Q: I have two sequences to start from. What is the target, and how does the design sit on it?
Target, a leucine-rich repeat domain-containing protein from Paenibacillaceae: MKKYLAGLLITFVICLGLPGQAYMEASNQQPLAFEDFKLEQAIKSLLNKNDDESLTKEDLESLTDVPLSGKEIKSLQGLEYAVNVTTLELDSNQIEDIKPLRKLTKLTDLSILRNQINDLSPLAGLV
Starting design, an 85-residue minibinder: MEEIEELLDLFVEALRQGREEESLEVAKEFAEEIEKNRDSPEAFPYVLRFGEERNYLFKNVDFSPKFKKEVRDLFRSNFGKLKIK

The two are predicted to dock like this:
Amino acid sequence: MKKYLAGLLITFVICLGLPGQAYMEASNQQPLAFEDFKLEQAIKSLLNKNDDESLTKEDLESLTDVPLSGKEIKSLQGLEYAVNVTTLELDSNQIEDIKPLRKLTKLTDLSILRNQINDLSPLAGLV
Amino acid sequence: MEEIEELLDLFVEALRQGREEESLEVAKEFAEEIEKNRDSPEAFPYVLRFGEERNYLFKNVDFSPKFKKEVRDLFRSNFGKLKIK
């Protein structure tokens, strides 16, 4: 009965950062959930990933120049992981909420023309 | 930047007084000055302040829906190309 914990311990040992297998289960390797399929699909296209591959935190961290204009995007949830982005083009989408951008401290150039944005206050900390 | 700040102050004042036509015309002039400075990060705080002041006054002063739409359309068409740093 109690030996079922051994299987769980093997899983936990992997999560405790043993070389190799445990590293593969680090938070950077886990699939990210996106609210907006159009955003997820557009990012996969930029990274040459096919539809059945998942985006990870490591994938988002690799983005620096991100052209996402005209992709019918409504939600930016998930872009908060793109911490290294410097240029972000989001023109001609259907975006209202830009809170996911508020901690992208490396942003230098942002284009969000022709969206549904009324509130730029999430960007105030980037000044 | 002196022209940008002056136009922003004029916009806020006209908006406080409910002067819809004047507010829209000043906002258009502000947009033109922002465009002249679009590659300068110094303009960015003024774009933020424009949005903040407009949002506050739209909540606290009764404006026509048509006017609010025109200002929002101007904002969305003109103030979304931002040089932050």

A: The poses and the outcomes here are all computed by a structure prediction model, and no experiment has confirmed any of them. In the predicted pose, the binder covers the target's stretch from Thr105 to Val127. Its helix 3 lays Phe44 and Leu48 against the target's Leu120, Leu123, Ala124 and Val127, while the side chains of Arg54 and Asn55 hydrogen-bond to the backbone of Asn118. From helix 4, Phe75 rests on Asn118 and Leu120, and Arg76 reaches Gln116 and Asn118. The binder's tail runs along the target's strand: Gly80, Leu82 and Ile84 pair backbone to backbone with Ile112, Leu110 and Thr108, and Lys83 forms a salt bridge with Asp109. This design is the first current lead, meaning the best so far.

Q: How do you rate methionine in place of Leu48 together with methionine in place of Leu82?

A: Harmful, most likely: the variant is predicted to be worse, so the lead stays. The contacts don't explain it. Met48 keeps all of Leu48's contacts and adds the target's Ser121, while Met82 keeps its backbone pairing and adds Ile112 and Leu123. The two mutations can't be separated here.

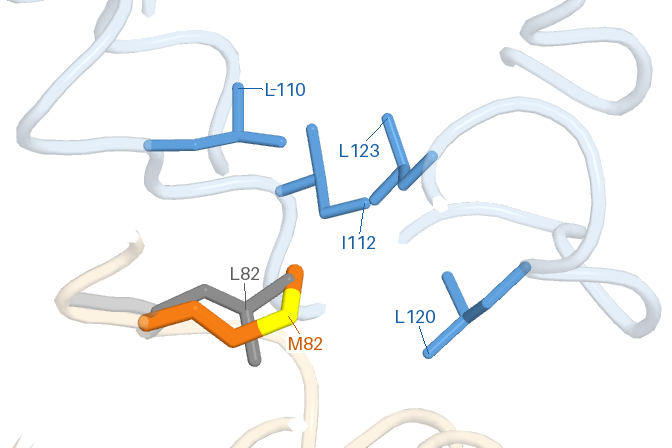
Methionine in place of Leu82, with the old side chain in gray, the new one in orange, and the target's Leu110, Ile112, Leu120 and Leu123 in blue. Throughout, dashed lines are the polar contacts of just the one model drawn; only those that persist from model to model count as bonds in the text.

Q: Is tryptophan in place of Phe79 a favourable change for binding the target?

A: No, unfavourable, and by a wide margin in the prediction; the lead is unchanged. Phe79 sits in the loop before the final strand, where it only grazes the target's Leu113 and Leu120. Trp79 keeps just the light touch on Leu113. The larger side chain may simply fit poorly there.

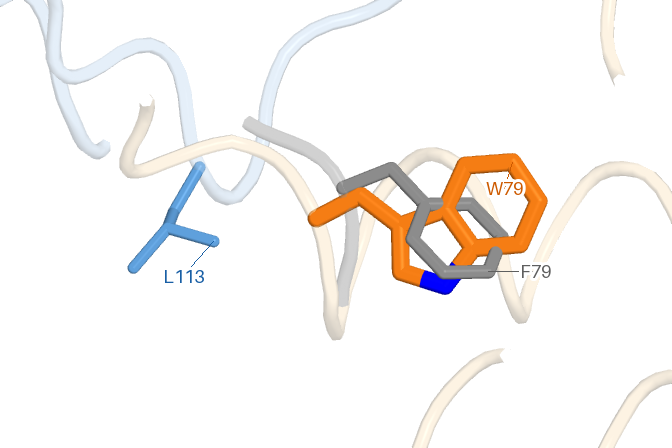
Tryptophan in place of Phe79, near the target's Leu113.

Q: Would swapping the current lead for a variant with glutamate in place of Asn55, leucine in place of Lys81 and leucine in place of Lys83 improve the hit?

A: No, it is a large predicted setback, and none of the three is kept. Asn55's side-chain hydrogen bond to the backbone of Asn118 disappears, and so does Lys83's salt bridge with the target's Asp109. Leu81 stays a marginal contact. Leucine has no charge to offer Asp109, which is a likely part of the cost, though the three mutations came together.

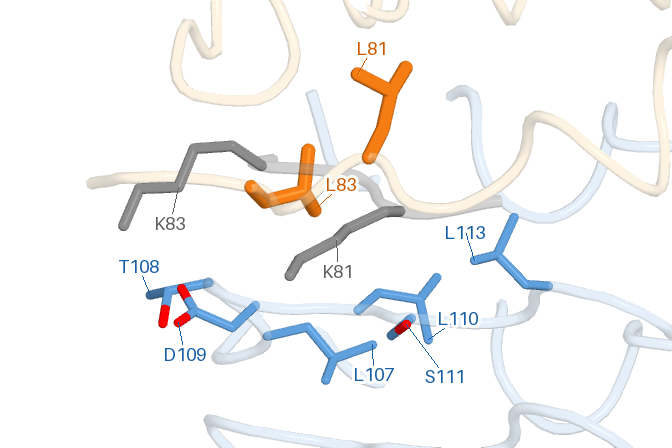
Leucine in place of Lys81 and of Lys83, with the target's Leu107, Thr108, Asp109, Leu110, Ser111 and Leu113.

Q: Take leucine in place of Phe75 with histidine in place of Leu82. Is that variant a stronger or weaker binder than the current lead?

A: Weaker, by a large predicted margin, so the lead holds. Leu75 still rests on the target's Leu120 but leaves Asn118. His82 keeps the backbone pairing with Leu110 but no longer packs against that residue, and Asn55 loses its hydrogen bond. Histidine is more polar than leucine, so it is probably a poorer partner for Leu110; how much each mutation contributes is unknown.

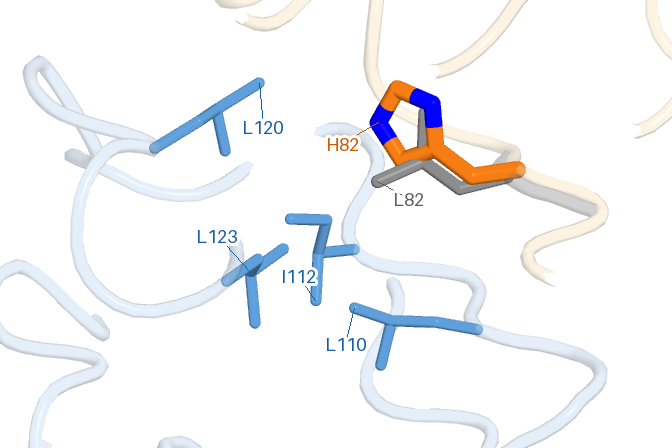
Histidine in place of Leu82, with the target's Leu110, Ile112, Leu120 and Leu123.

Q: Does tyrosine in place of Phe44, paired with alanine in place of Pro45, compromise binding relative to the current lead?

A: Yes, severely, according to the prediction, and both are dropped. These positions are on helix 3, by the end of the target. Tyr44 gains a side-chain hydrogen bond to the backbone of Leu123 and stays against Val127, but gives up its packing on Leu123. Ala45 loses Pro45's slight touch on Val127, and Leu82 no longer packs on Leu110. The added polar hydroxyl may suit this greasy patch badly, but the pair can't be untangled.

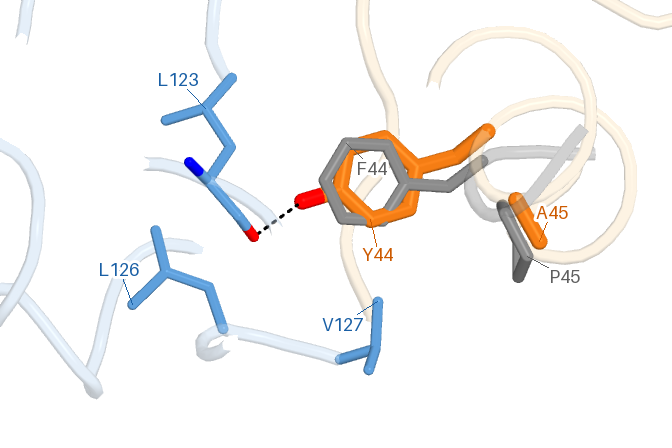
Tyrosine in place of Phe44 and alanine in place of Pro45, with the target's Leu123, Leu126 and Val127.

Q: How do you rate histidine in place of Asn78?

A: Neutral, most likely: the prediction puts it level with the current lead, which stays as it is. Residue 78, at the end of helix 4, only brushes the target's Leu113 before and after. Nearby Lys81 now packs on Leu113. With so little contact at 78, a small effect is unsurprising.

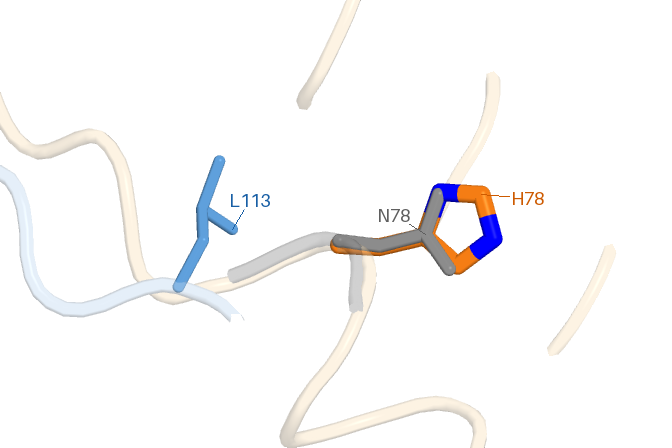
Histidine in place of Asn78, near the target's Leu113.

Q: Is the combination of proline in place of Leu48, glutamine in place of Arg72 and valine in place of Ile84 favourable for binding?

A: No, it is unfavourable, with a large predicted loss, and the lead remains. Pro48 no longer reaches the target's Leu120, and Val84 no longer packs on Leu110. Gln72 is as peripheral as Arg72 was. Arg76 also loses its backbone pairing with Arg114, while Phe44 and Pro45 gain contacts with Leu126 and Val127. Proline and valine are smaller than the residues they replace, so they may cover less of the surface, but the blame is shared among three mutations.

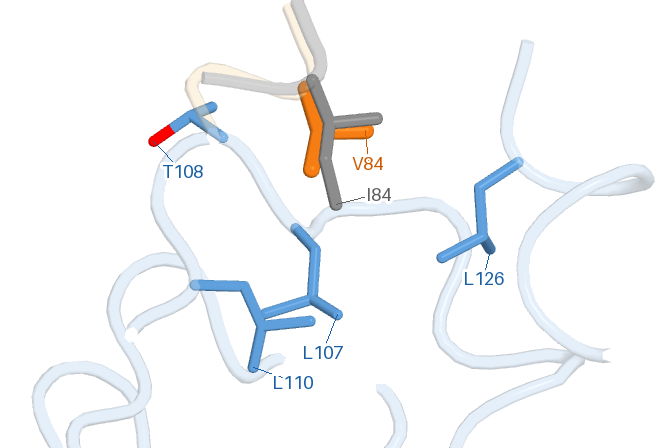
Valine in place of Ile84, with the target's Leu107, Thr108, Leu110 and Leu126.

Q: Would methionine in place of Phe44 plus tyrosine in place of Lys85 improve on the current lead?

A: No, the prediction shows a large setback, so neither is adopted. Met44 keeps Phe44's packing on the target's Leu123 and Val127. At the tail, Tyr85 still packs on Thr108, but Lys85's side-chain hydrogen bonds to the backbone of Thr105 and Leu126 are gone. Losing those polar contacts is a plausible cause, though methionine's share is unknown.

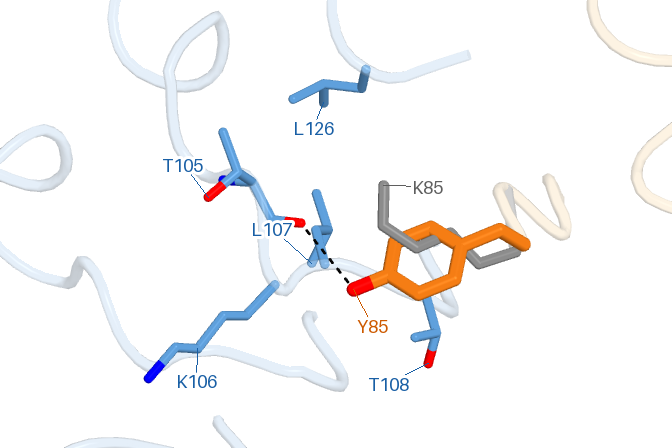
Tyrosine in place of Lys85, with the target's Thr105, Lys106, Leu107, Thr108 and Leu126.

Q: Now lysine in place of Phe44 and aspartate in place of Leu48. Stronger or weaker than the current lead?

A: Weaker, and by a large margin in the prediction; the lead stands. The model can't place this variant dependably on the target, so there are no new contacts to read. Phe44 and Leu48 had covered Leu120, Leu123, Ala124 and Val127. Putting two charged side chains against such a hydrophobic patch is the likely problem.

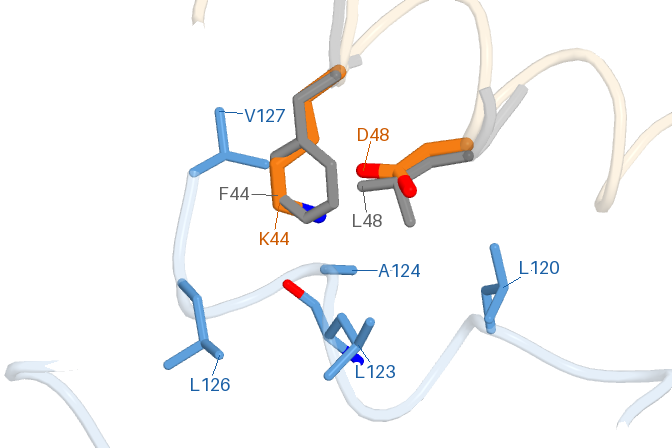
Aspartate in place of Leu48 and lysine in place of Phe44, laid onto the earlier design's pose, with the target's Leu120, Leu123, Ala124, Leu126 and Val127.

Q: Does isoleucine in place of Pro45 compromise binding relative to the current lead?

A: No, it roughly matches it in the prediction, and the lead is kept. Ile45 packs properly on the target's Val127, which Pro45 only skimmed. Meanwhile Asn55 loses its hydrogen bond to the backbone of Asn118. The gain and the loss may offset each other.

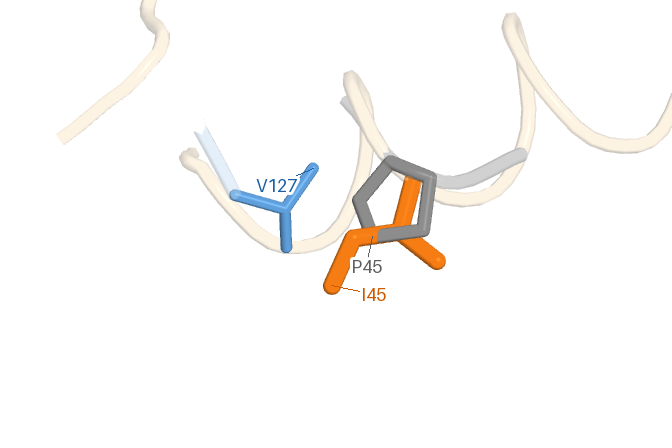
Isoleucine in place of Pro45, near the target's Val127.

Q: How do you rate lysine in place of Leu82, on its own?

A: Harmful, most likely, with a large predicted loss, so Leu82 stays. In the final strand, Lys82 keeps the backbone pairing with the target's Leu110 but loses the side-chain packing on it. Lys85 also stops packing on Thr108. A charged side chain is probably a poor match for Leu110, and here the mutation stands alone.

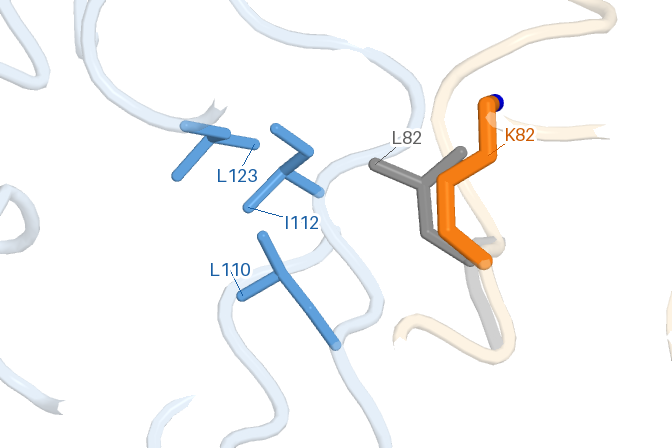
Lysine in place of Leu82, with the target's Leu110, Ile112 and Leu123.

Q: Is phenylalanine in place of Lys81 with valine in place of Ile84 a favourable change?

A: No, unfavourable: the variant is predicted to be worse, and the lead carries on. Phe81 packs on the target's Ser111. Val84 keeps its backbone pairing and its packing on Thr108 and Leu126, but loses Leu107 and Leu110. Asn55's hydrogen bond goes too. Valine's smaller size could explain the thinner contact at 84, but Phe81 may also contribute.

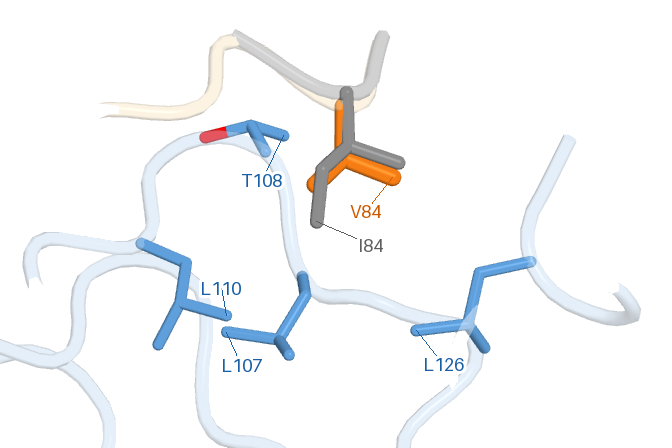
Valine in place of Ile84, with the target's Leu107, Thr108, Leu110 and Leu126.

Q: Would leucine in place of Phe44 improve on the current lead?

A: No, it's a lateral change in the prediction, so Phe44 remains. Leu44 stays packed on the target's Val127 but leaves Leu123, and Leu82 loses its packing on Leu110. Leucine is still hydrophobic, which may be why the loss of contact costs so little.

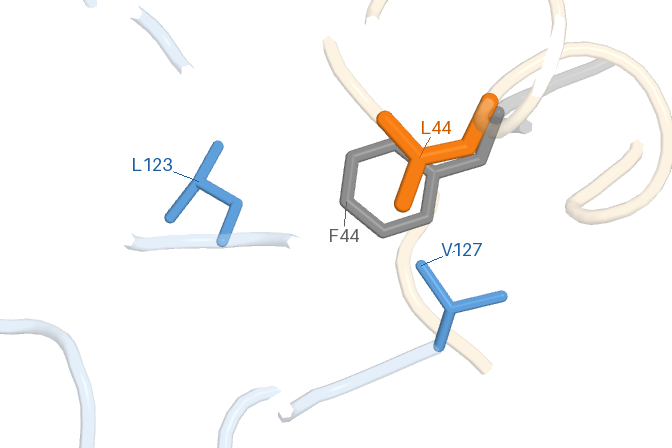
Leucine in place of Phe44, with the target's Leu123 and Val127.

Q: Consider asparagine in place of Gly51, asparagine in place of Arg76 and histidine in place of Asn78. Stronger or weaker than the current lead?

A: Stronger, by prediction, and all three are carried forward in a new current lead. Gly51, on helix 3, had no settled contact; Asn51 hydrogen-bonds to the target's Asp119 and Ser121 and to the backbone of Leu120. Asn76 keeps the backbone pairing with Arg114, packs on Asn115, Gln116 and Ile117, and hydrogen-bonds to the backbone of the last two. Polar asparagine probably suits these exposed loop groups. His78 made no real difference alone in the starting design, so the gain more likely comes from 51, 76 or both.

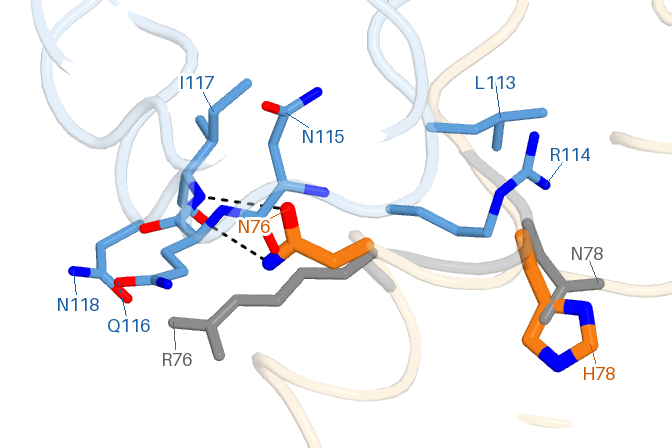
Asparagine in place of Arg76 and histidine in place of Asn78, with the target's Leu113, Arg114, Asn115, Gln116, Ile117 and Asn118.

Q: Does the variant with valine in place of Asn51, tyrosine in place of Asn76 and tyrosine in place of Leu82 compromise binding relative to this new lead?

A: Yes, it is predicted to be worse, so the lead keeps its asparagines and Leu82. Val51 still packs on the target's Leu120 but makes none of Asn51's hydrogen bonds. Tyr76 swaps the bonds to the backbone of Gln116 and Ile117 for one to Asn118. Tyr82 adds packing on Ile112. Valine's side chain can't hydrogen-bond, which may account for part of the loss, but three mutations share it.

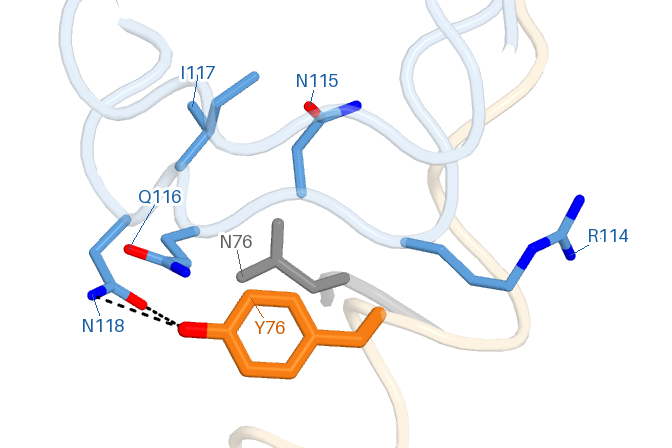
Tyrosine in place of Asn76, with the target's Arg114, Asn115, Gln116, Ile117 and Asn118.

Q: How do you rate glutamine in place of Phe75?

A: Beneficial, most likely: the variant is predicted to be better and becomes the current lead. On helix 4, Phe75 packed on the target's Ile117 and Leu120. Gln75 stays against Leu120 and adds a side-chain hydrogen bond to the backbone of Ile117. That polar contact, which phenylalanine can't make, is the likely reason, and this is a single mutation.

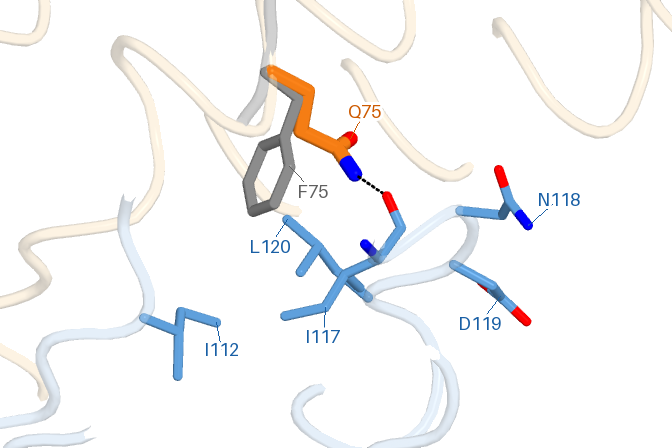
Glutamine in place of Phe75, with the target's Ile112, Ile117, Asn118, Asp119 and Leu120.

Q: Is tryptophan in place of Phe44 with lysine in place of Leu82 favourable for binding?

A: No, it is unfavourable by a large predicted margin, and the lead is untouched. Trp44 keeps the target's Leu123 but loses Val127. Lys82 retains only its backbone pairing with Leu110, and Lys85 again leaves Thr108. Lysine at 82 was already costly alone in the starting design, probably because of its charge, so tryptophan's own effect can't be read.

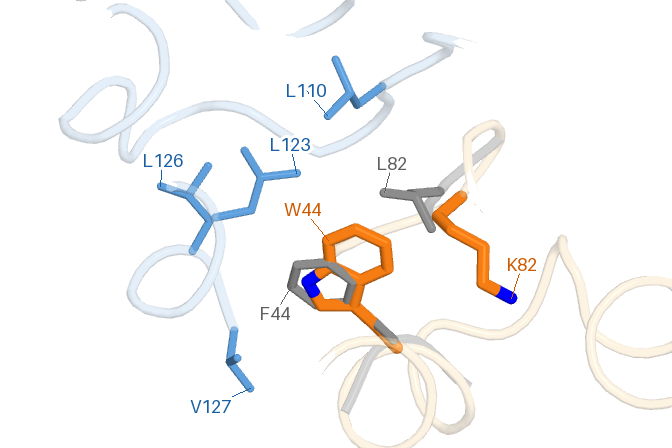
Tryptophan in place of Phe44 and lysine in place of Leu82, with the target's Leu110, Leu123, Leu126 and Val127.

Q: Would phenylalanine in place of Arg54 improve on the current lead?

A: No, it comes out about level in the prediction, so Arg54 stays. Arg54's side chain had hydrogen-bonded to the backbone of Asn118, and Phe54 finds no lasting contact. However, Asn51 and Asn55 both turn to that same backbone, leaving Asp119, and Phe44 gains Leu126. These neighbours may make up for the lost bond.

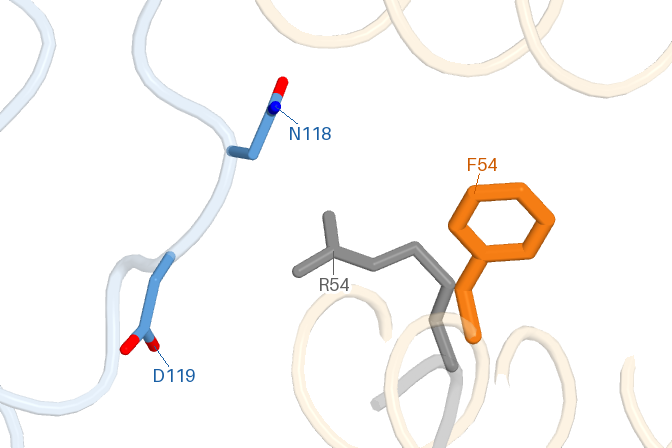
Phenylalanine in place of Arg54, with the target's Asn118 and Asp119.

Q: Take glutamate in place of Ser77 with methionine in place of Phe79. Stronger or weaker than the current lead?

A: Stronger, by prediction, and both mutations join the lead. Ser77, on helix 4, barely met the target's Leu113; Glu77 packs on Arg114. Met79 touches Leu113 as lightly as Phe79 did. The opposite charges of Glu77 and Arg114 are a likely source of the gain, though methionine's part isn't isolated.

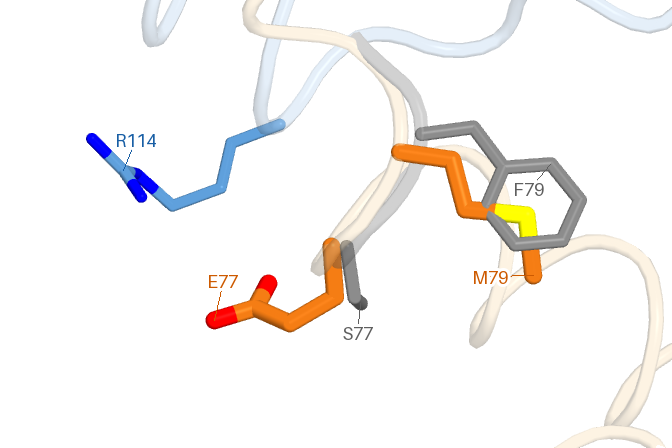
Glutamate in place of Ser77 and methionine in place of Phe79, near the target's Arg114.

Q: Which design is the best overall?

A: It is this last variant, predicted to be far better than the starting design. It carries Asn51, Gln75, Asn76, Glu77, His78 and Met79.
Best design: MEEIEELLDLFVEALRQGREEESLEVAKEFAEEIEKNRDSPEAFPYVLRFNEERNYLFKNVDFSPKFKKEVRDLQNEHMGKLKIK

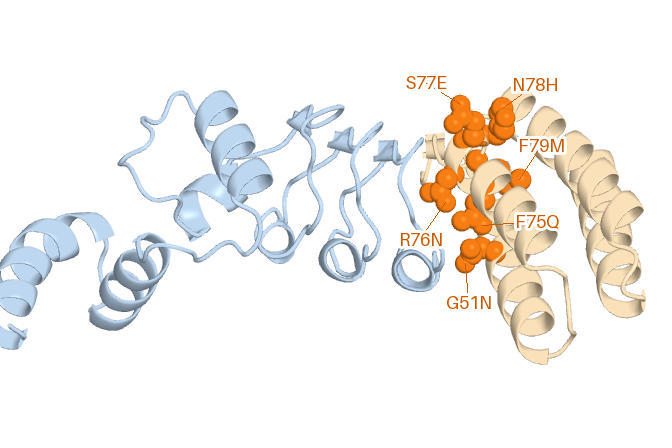
The whole final complex, with the target in pale blue, the binder in pale orange, and the side chains that differ from the start as orange spheres.

Q: So what does this target want from a binder?

A: The predictions favor three kinds of contact. Against the hydrophobic end around Leu120, Leu123 and Val127, they favor greasy side chains at 44 and 48. Leucine alone is tolerated at 44, while the charged pair there loses badly. Along the loop from Arg114 to Leu120, they favor polar side chains that can hydrogen-bond to the backbone: Gln75 helps by itself, while Asn51 and Asn76 arrive together. Asn55 fits the same pattern, and Arg54 looks replaceable. Glu77 suits Arg114, with the caveat that Met79 came with it.

Along the target's strand, they favor keeping Leu82, since lysine there is costly alone and every other replacement tried lost in company. Keeping Ile84, Lys83 opposite Asp109, and Lys85 near Thr105 also looks wise, though their replacements were only tested in combinations. Tryptophan at 79 is best avoided. Positions 45 and 78 matter less: isoleucine at 45 and histidine at 78 each changed little alone.